An isoleucine on a helix of the target, tRNA 2-thiouridine synthesizing protein A from Rhodobacterales, lies against several side chains of the starting nanobody. Every structure and binding effect described here is predicted by computer, not measured.

Target: MTAGAEIDARGLLCPLPVLRLRKALLSLSPGARAVLIATDPAAIIDVPHFCAEAGHRLLGMQDRPDGARAYTVQRGPDPSPDIQTDMTP

Starting nanobody: QVQLVESGGGLVQAGGSLRLSCAASGRTSSLTYMAWFRQAPGKEREFVAAVSKRGKPYYADSVKGRFTISRDNAKNTVFLQMNSLKPEDTAVYYCAALEILGGGDYPPYELYWGQGTQVTVSS

Predicted complex (target, then binder):
């Protein structure tokens, strides 16, 4: 599988952590993984919400020793042909 | 399927208190987090508070010290005690719940939202 990404969003507040995650996922092939590191508690809900809306899979959330939480997300398949395809790498 | 029903909203004077409830029903066996968001007219939806299944609370900075989130796991109900209310707390408050579906190493997550309950704080 292609190399994954790690996004350091500690100290950032909604909407910035999810926007950074979205940008990183657009650069990845379907099936590749990204890890968002965030301190904003809104991300607990915002990341699953984004994944459901965008067709990505939330693989897990893990607390870190520094008080941040790591969100592991797998980039989903490209959208159907009736939807914009310019997001394909 | 999980359904969320909020209650407890209303009109209150600044400095007053309200207690919101959100009851989850249906297939609720693995609700990992329950949360409150709010949305004022013309603004983006904003995180208010969340609580884990183990009872660990999280708060937006704007509500720390004034709001308390809690949950009753036996009833799958989350509460938001809102004290020292300010006009800027006026919004529709939405309940959210995050469920883990099934087992295995990477189980799917599902997110559910309630219909919202209006909170209006007047001076």
């Amino acid at each position: 599988m292609t190399a994954g990404a790690e996004i350091d969003a500690r100290g950032l507040l909604c909407p910035l952590p999810v926007l950074r995650l979205r940008k990183a996922l657009l650069s990845l092939s379907p099936g590749a993984r990204a890890v968002l590191i965030a301190t904003d508690p809104a991300a607990i809900i915002d990341v699953p919400h984004f994944c459901a809306e965008a067709g990505h899979r939330l693989l897990g959330m893990q607390d870190r020793p520094d008080g941040a939480r790591a969100y592991t997300v797998q980039r989903g398949p490209d959208p159907s042909p009736d939807i914009q395809t310019d997001m394909t790498p | 399927q999980v359904q969320l029903v909020e209650s407890g909203g209303g009109l209150v004077q600044a400095g007053g208190s309200l207690r919101l409830s959100c009851a989850a029903s249906g297939r609720t066996s693995s609700l990992t987090y329950m949360a409150w968001f709010r949305q004022a007219p013309g603004k983006e939806r904003e995180f208010v508070a969340a609580v884990s299944k183990r009872g660990k609370p999280y708060y937006a900075d704007s509500v720390k010290g004034r709001f308390t989130i809690s949950r009753d796991n036996a009833k799958n109900t989350v509460f938001l005690q809102m004290n020292s209310l300010k006009p800027e707390d006026t919004a529709v408050y939405y309940c959210a719940a995050l469920e883990i579906l099934g087992g295995g190493d990477y189980p799917p997550y599902e997110l559910y939202w309630g219909q919202g309950t209006q909170v209006t704080v007047s001076s």

Numbering runs sequentially along each chain, not by an antibody scheme. That isoleucine is target Ile45. Every replacement is in the nanobody, and each mutant is built from and compared with the incumbent, the best design so far.

## Mutant 1

What happens with isoleucine in place of Ala35 (CDR1), tryptophan in place of Tyr58 (CDR2), and, in CDR3, phenylalanine in place of Ala96 and isoleucine in place of Tyr109?

Result: Predicted binding is far worse, and no reliable complex emerges. Both alanines face target Ile45, so larger groups may crowd it, but no single replacement can be blamed.

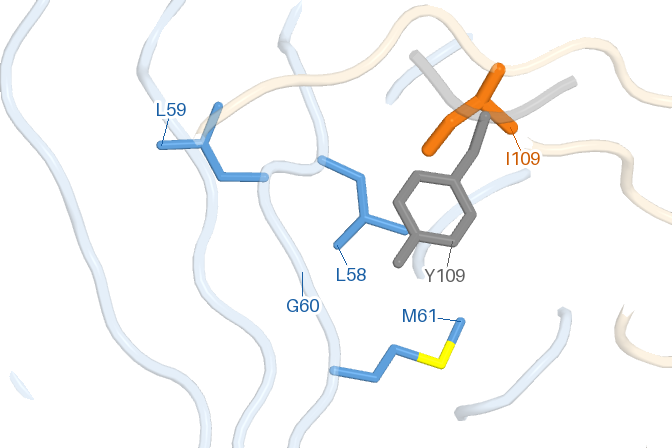
Isoleucine in place of Tyr109, overlaid on the earlier pose near target Leu58 to Met61, with the old side chain gray, the new orange and the target blue. Throughout, dashed lines are the polar contacts of just the one model drawn; the text goes by what most predictions agree on, which may be fewer bonds.

## Mutant 2

What about glutamate in place of Tyr58, glycine in place of Tyr59, tyrosine in place of Leu98 and serine in place of Leu111?

Result: This mutant is predicted to bind far worse, with its placement uncertain. The CDR3 leucines had covered target Ile45, Pro48 and His49, a largely nonpolar patch that serine probably suits poorly.

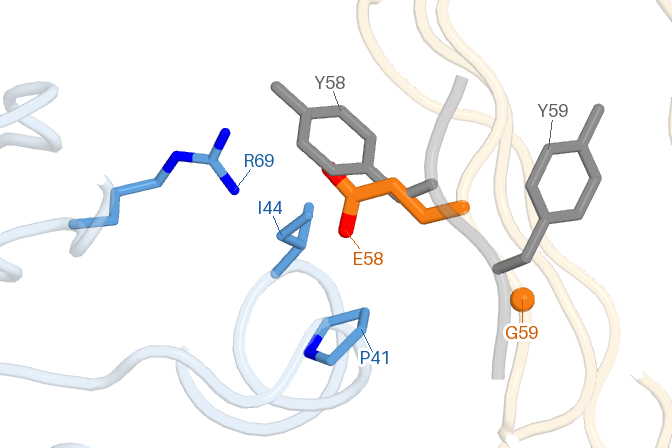
Glutamate in place of Tyr58 and glycine in place of Tyr59, with target Pro41, Ile44 and Arg69.

## Mutant 3

How does the nanobody fare with histidine in place of Tyr58, asparagine in place of Tyr106, phenylalanine in place of Tyr109 and methionine in place of Leu111?

Result: Far worse binding is predicted, without a trustworthy pose. Tyr58 and Tyr106 had hydrogen-bonded to target Arg69 and Arg33 respectively, but the cause remains unresolved.

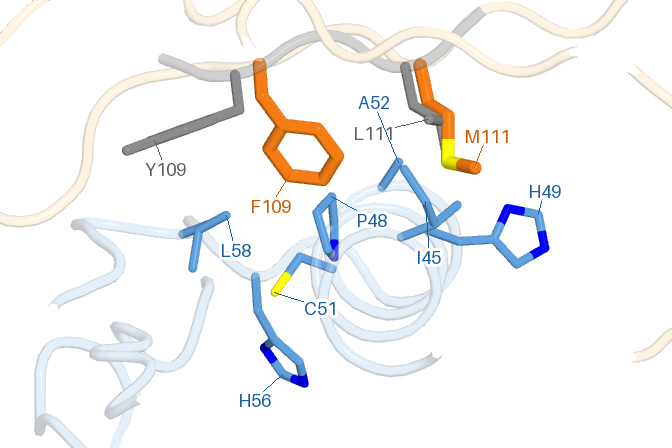
Phenylalanine in place of Tyr109 and methionine in place of Leu111, overlaid on the earlier pose near target Ile45, Pro48, His49 and Leu58.

## Mutant 4

What does glutamate in place of Pro108, in CDR3, do?

Result: The mutant is predicted to bind far better and becomes the incumbent. Neither side chain steadily touches the target, so contacts offer no explanation. A more flexible loop or attraction to target arginines might contribute.

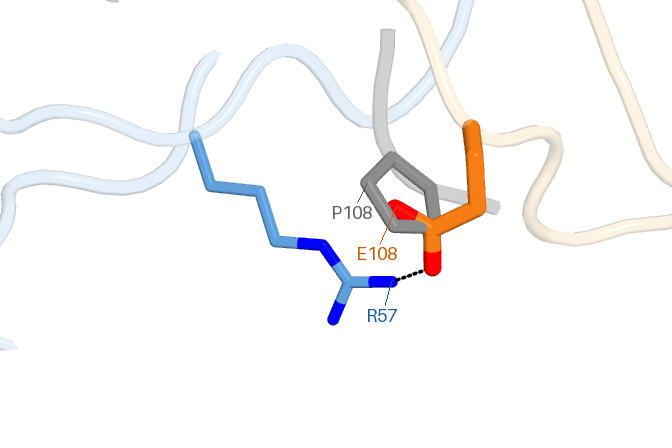
Glutamate in place of Pro108, with target Arg57.

## Mutant 5

What follows from aspartate in place of Tyr106 and glycine in place of Leu111?

Result: Predicted binding becomes far worse, and the complex cannot be placed confidently. Tyr106 had rested on target Leu59, and Leu111 on target Ile45 and His49. Glycine has no side chain to cover that helix, a plausible cost.

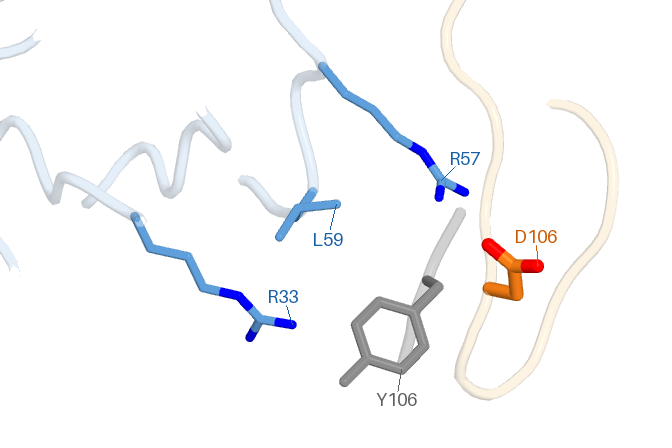
Aspartate in place of Tyr106, overlaid on the earlier pose near target Arg33, Arg57 and Leu59.

## Mutant 6

How do serine in place of Glu110 and valine in place of Leu111 compare?

Result: Better binding is predicted, and both are carried forward. Valine keeps the contact with target His49 while trading Ile45 for Pro48, so a compact nonpolar group may fit well here. Position 110 makes no lasting contact either way, though it could share the credit.

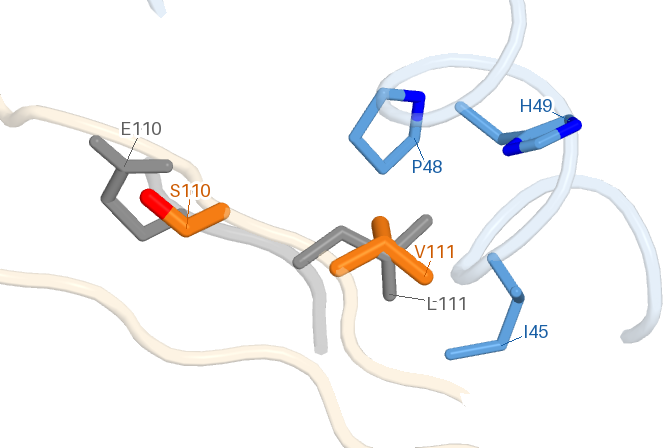
Valine in place of Leu111 and serine in place of Glu110, with target Ile45, Pro48 and His49.

## Mutant 7

What comes of serine in place of Thr32, histidine in place of Tyr33, aspartate in place of Tyr58 and proline in place of Gly102?

Result: This combination is predicted to bind better and takes over as incumbent. His33 stays against target Ile44 but loses tyrosine's hydrogen bond to target Arg69. Asp58 keeps target Pro41 and leaves Ile44, which nanobody Leu98 now reaches. Nanobody Ala35 eases off target Ile45, and positions 32 and 102 have no steady contact. These shifts do not clearly explain the gain.

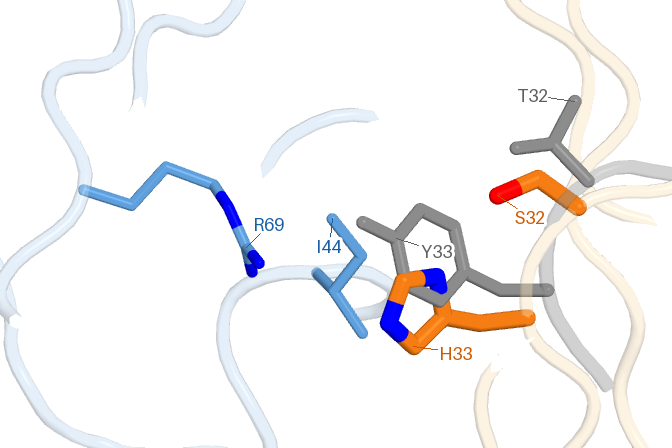
Histidine in place of Tyr33 and serine in place of Thr32, with target Ile44 and Arg69.

## Mutant 8

What about valine in place of Ala35, tyrosine in place of Asp58, glutamate in place of Tyr106 and leucine in place of Pro107?

Result: The prediction is for far worse binding. New contacts do form: Val35 meets target Ile45, Tyr58 hydrogen-bonds to target Arg69, Glu106 makes a salt bridge with target Arg57, and Leu107 lies on target Leu59 and Gly60. However, nanobody Tyr109 leaves target Gly60 and Met61, and Val111 leaves target Pro48, losses that may outweigh the additions.

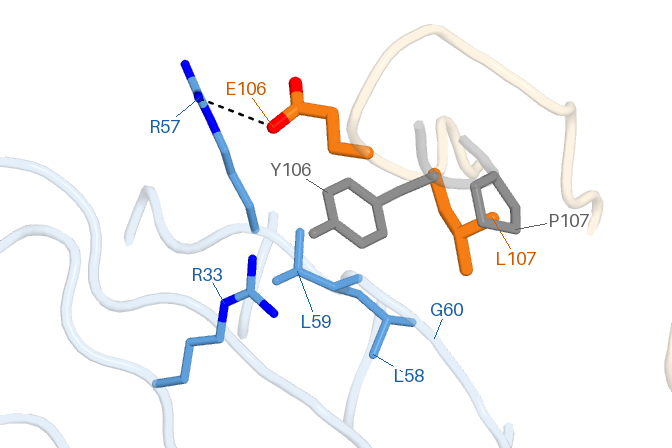
Glutamate in place of Tyr106 and leucine in place of Pro107, with target Arg33 and Arg57 to Gly60.

## Mutant 9

What is the effect of valine in place of Tyr109?

Result: It is predicted to bind worse. Tyrosine spans Leu58, Gly60 and Met61 on a target strand and hydrogen-bonds to the Met61 backbone. Valine touches only target Pro48 and Leu58, apparently too short to cover the strand, and has no hydroxyl to offer.

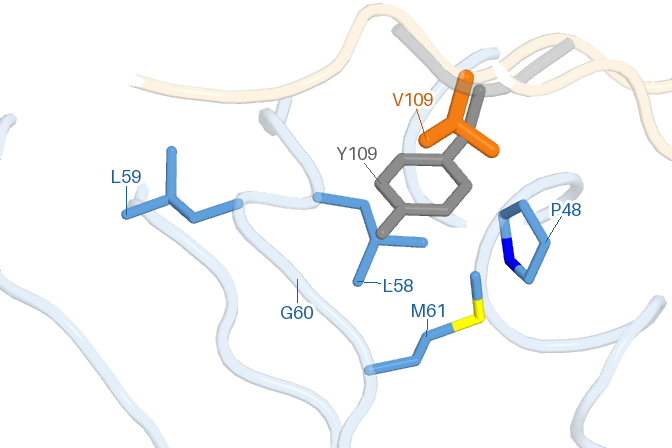
Valine in place of Tyr109, with target Pro48 and Leu58 to Met61.

## Mutant 10

How does tryptophan in place of Ala35 fare?

Result: Predicted binding is far worse. Alanine only grazes target Ile45, whereas tryptophan presses on Ile44 and Ile45 and hydrogen-bonds to the Pro41 backbone. Its bulk seems to displace its neighbors: nanobody Ala96 loses target Ile45, Leu98 loses target Ile44, and Trp113 loses its hydrogen bond to target His49.

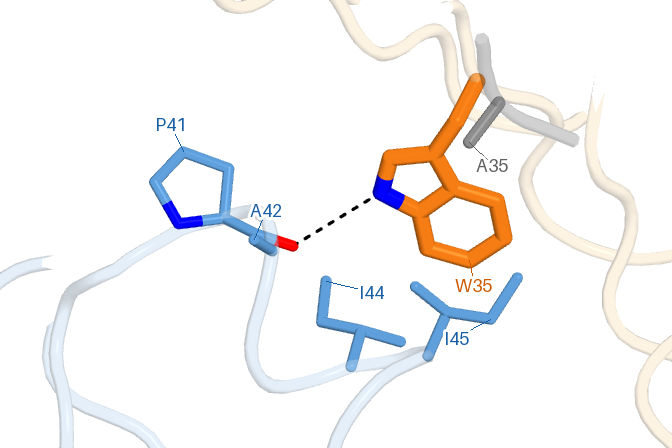
Tryptophan in place of Ala35, with target Pro41, Ala42, Ile44 and Ile45.

## Mutant 11

What happens with isoleucine in place of Ala97 and arginine in place of Tyr106?

Result: Predicted binding is about the same, so the incumbent stays. Position 97 hardly meets target Ile45 in either form. Arg106 keeps target Leu59 but swaps a hydrogen bond to target Arg33 for a close approach of like charges, which seems tolerated.

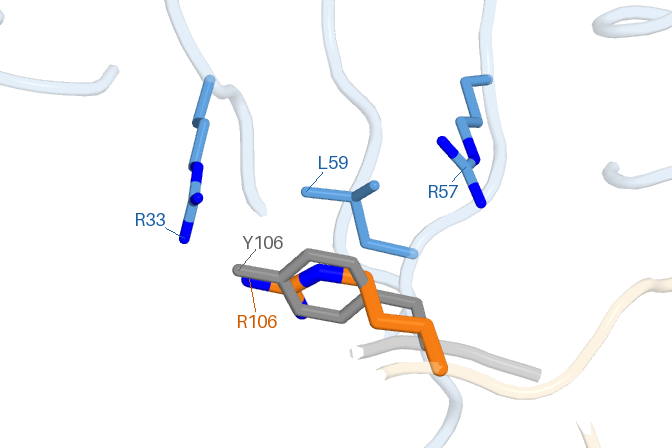
Arginine in place of Tyr106, with target Arg33, Arg57 and Leu59.

## Mutant 12

And serine in place of Tyr106?

Result: The mutant is predicted to bind about as well, and is not adopted. Serine still touches target Leu59 and hydrogen-bonds to target Arg57 instead of Arg33. The aromatic ring appears dispensable here.

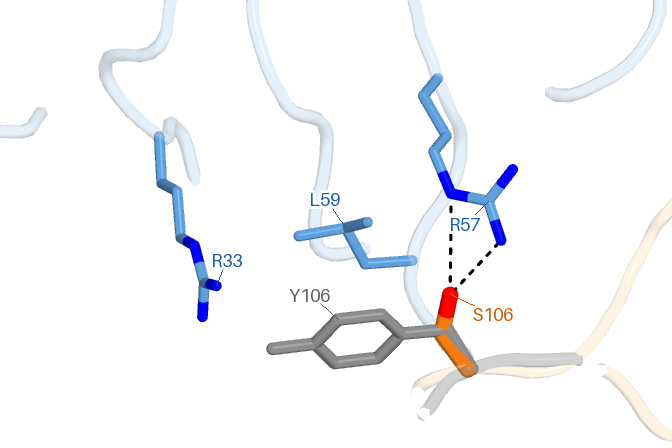
Serine in place of Tyr106, with target Arg33, Arg57 and Leu59.

## Mutant 13

What follows from histidine in place of Ala35, phenylalanine in place of Leu98, alanine in place of Tyr106 and asparagine in place of Tyr109?

Result: Far worse binding is expected, with no dependable pose. Leu98 had bridged target Ile44, Pro48 and Met61. Disturbing that bridge, enlarging position 35 and removing the ring at 109 could each contribute.

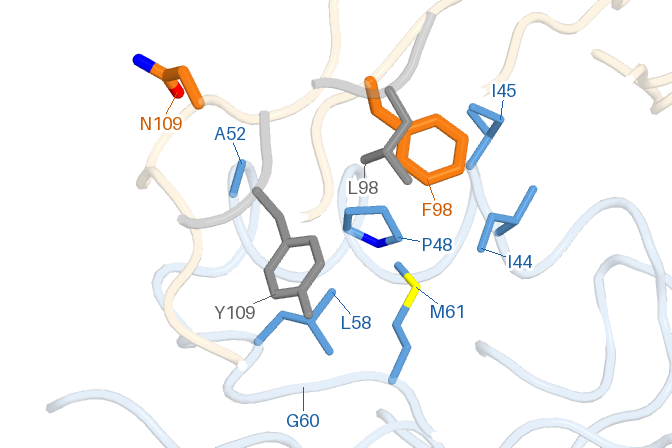
Phenylalanine in place of Leu98 and asparagine in place of Tyr109, overlaid on the earlier pose near target Ile44, Pro48, Leu58 and Met61.

## Mutant 14

What does asparagine in place of Ala35 do?

Result: Binding is predicted to be worse. Asparagine makes fuller contact with target Ile45, but a larger, polar group probably sits poorly against that hydrocarbon side chain.

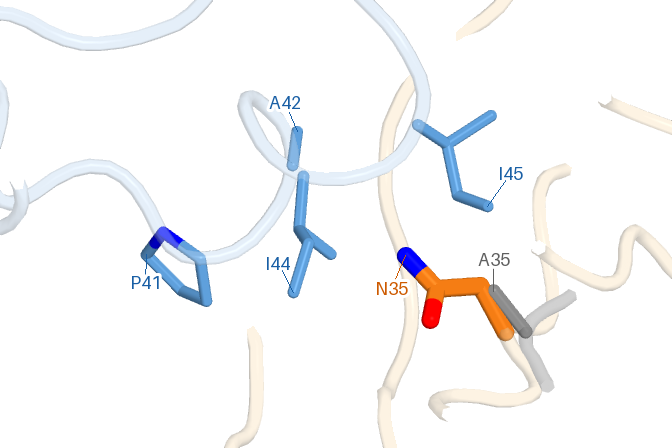
Asparagine in place of Ala35, with target Pro41, Ala42, Ile44 and Ile45.

## Mutant 15

How does CDR3 respond to isoleucine in place of Leu98, tryptophan in place of Tyr106, leucine in place of Pro107 and phenylalanine in place of Tyr109?

Result: The mutant is predicted to bind far worse. Ile98 keeps target Pro48 but exchanges Ile44 and Met61 for Ile45. Phe109 still covers the strand, without the hydrogen bond to the target's Met61 backbone. Trp106 lacks the bond to target Arg33, and Leu107 only brushes the strand. The losses at 98 and 109 are plausible, unproven causes.

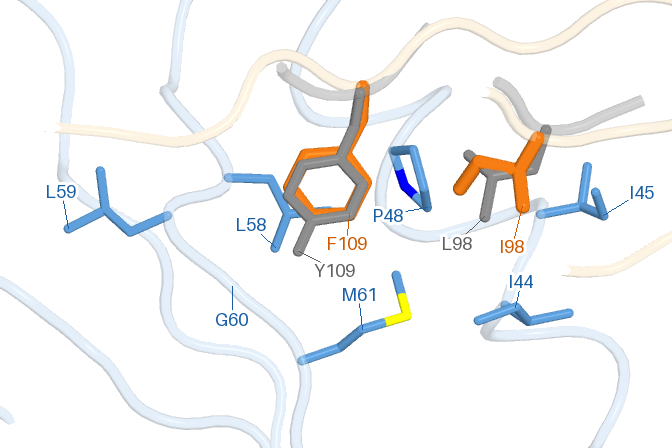
Phenylalanine in place of Tyr109 and isoleucine in place of Leu98, with target Ile44, Ile45, Pro48 and Leu58 to Met61.

## Mutant 16

What comes of tyrosine in place of His33, aspartate in place of Arg54, leucine in place of Glu99 and aspartate in place of Pro102?

Result: Predicted binding is worse. Tyr33 rests on target Ile44 as histidine did, but nanobody Leu98 loses that residue. The other replacements make no steady contact, so the explanation is incomplete.

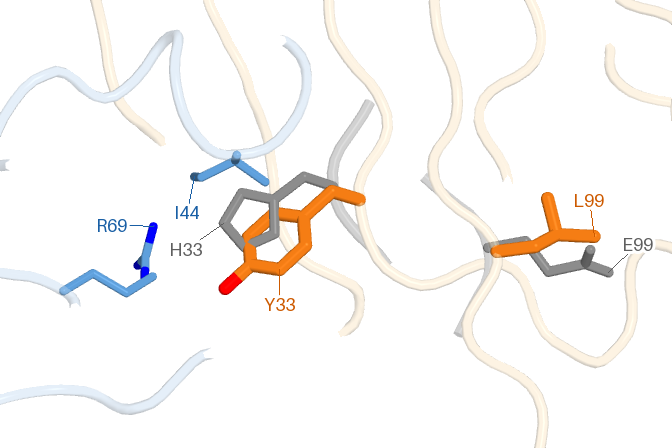
Tyrosine in place of His33 and leucine in place of Glu99, with target Ile44 and Arg69.

## What the target wants

The best design is mutant 7, which carries Ser32, His33, Asp58, Pro102, Glu108, Ser110 and Val111. It is predicted to bind far better than the starting nanobody, through a confidently modelled interface.

Final nanobody: QVQLVESGGGLVQAGGSLRLSCAASGRTSSLSHMAWFRQAPGKEREFVAAVSKRGKPDYADSVKGRFTISRDNAKNTVFLQMNSLKPEDTAVYYCAALEILPGGDYPEYSVYWGQGTQVTVSS

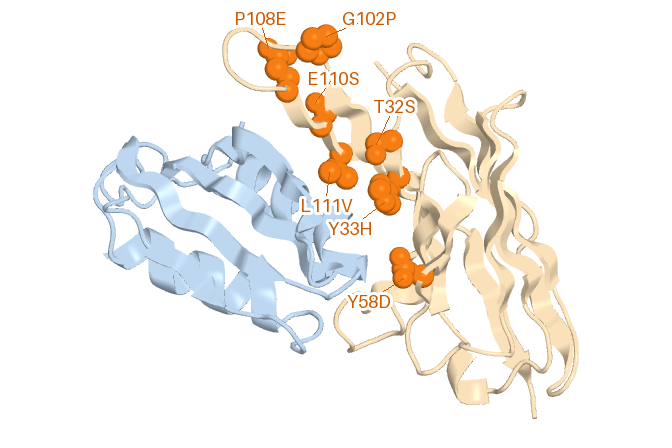
The final complex, with the target pale blue, the nanobody pale orange and side chains that differ from the start as orange spheres.

The predictions favor largely nonpolar cover for the target's helical patch from Pro41 to His49. Framework Phe37, Phe47 and Trp113, never varied, supply it alongside Ala96, Leu98 and a compact Val111, with His33 on target Ile44 and Asp58 on target Pro41. On the target's strand, they favor tyrosine at nanobody position 109, which both covers the surface and hydrogen-bonds to the Met61 backbone.

Glutamate at nanobody position 108 is strongly favored over proline despite making no steady contact, while position 106 tolerates serine and apparently arginine. The predictions argue against bulky or polar groups at position 35, a short side chain at 109 and, less certainly, changing Leu98 or stripping 111 to glycine or serine. They also warn against adding contacts at the expense of existing ones.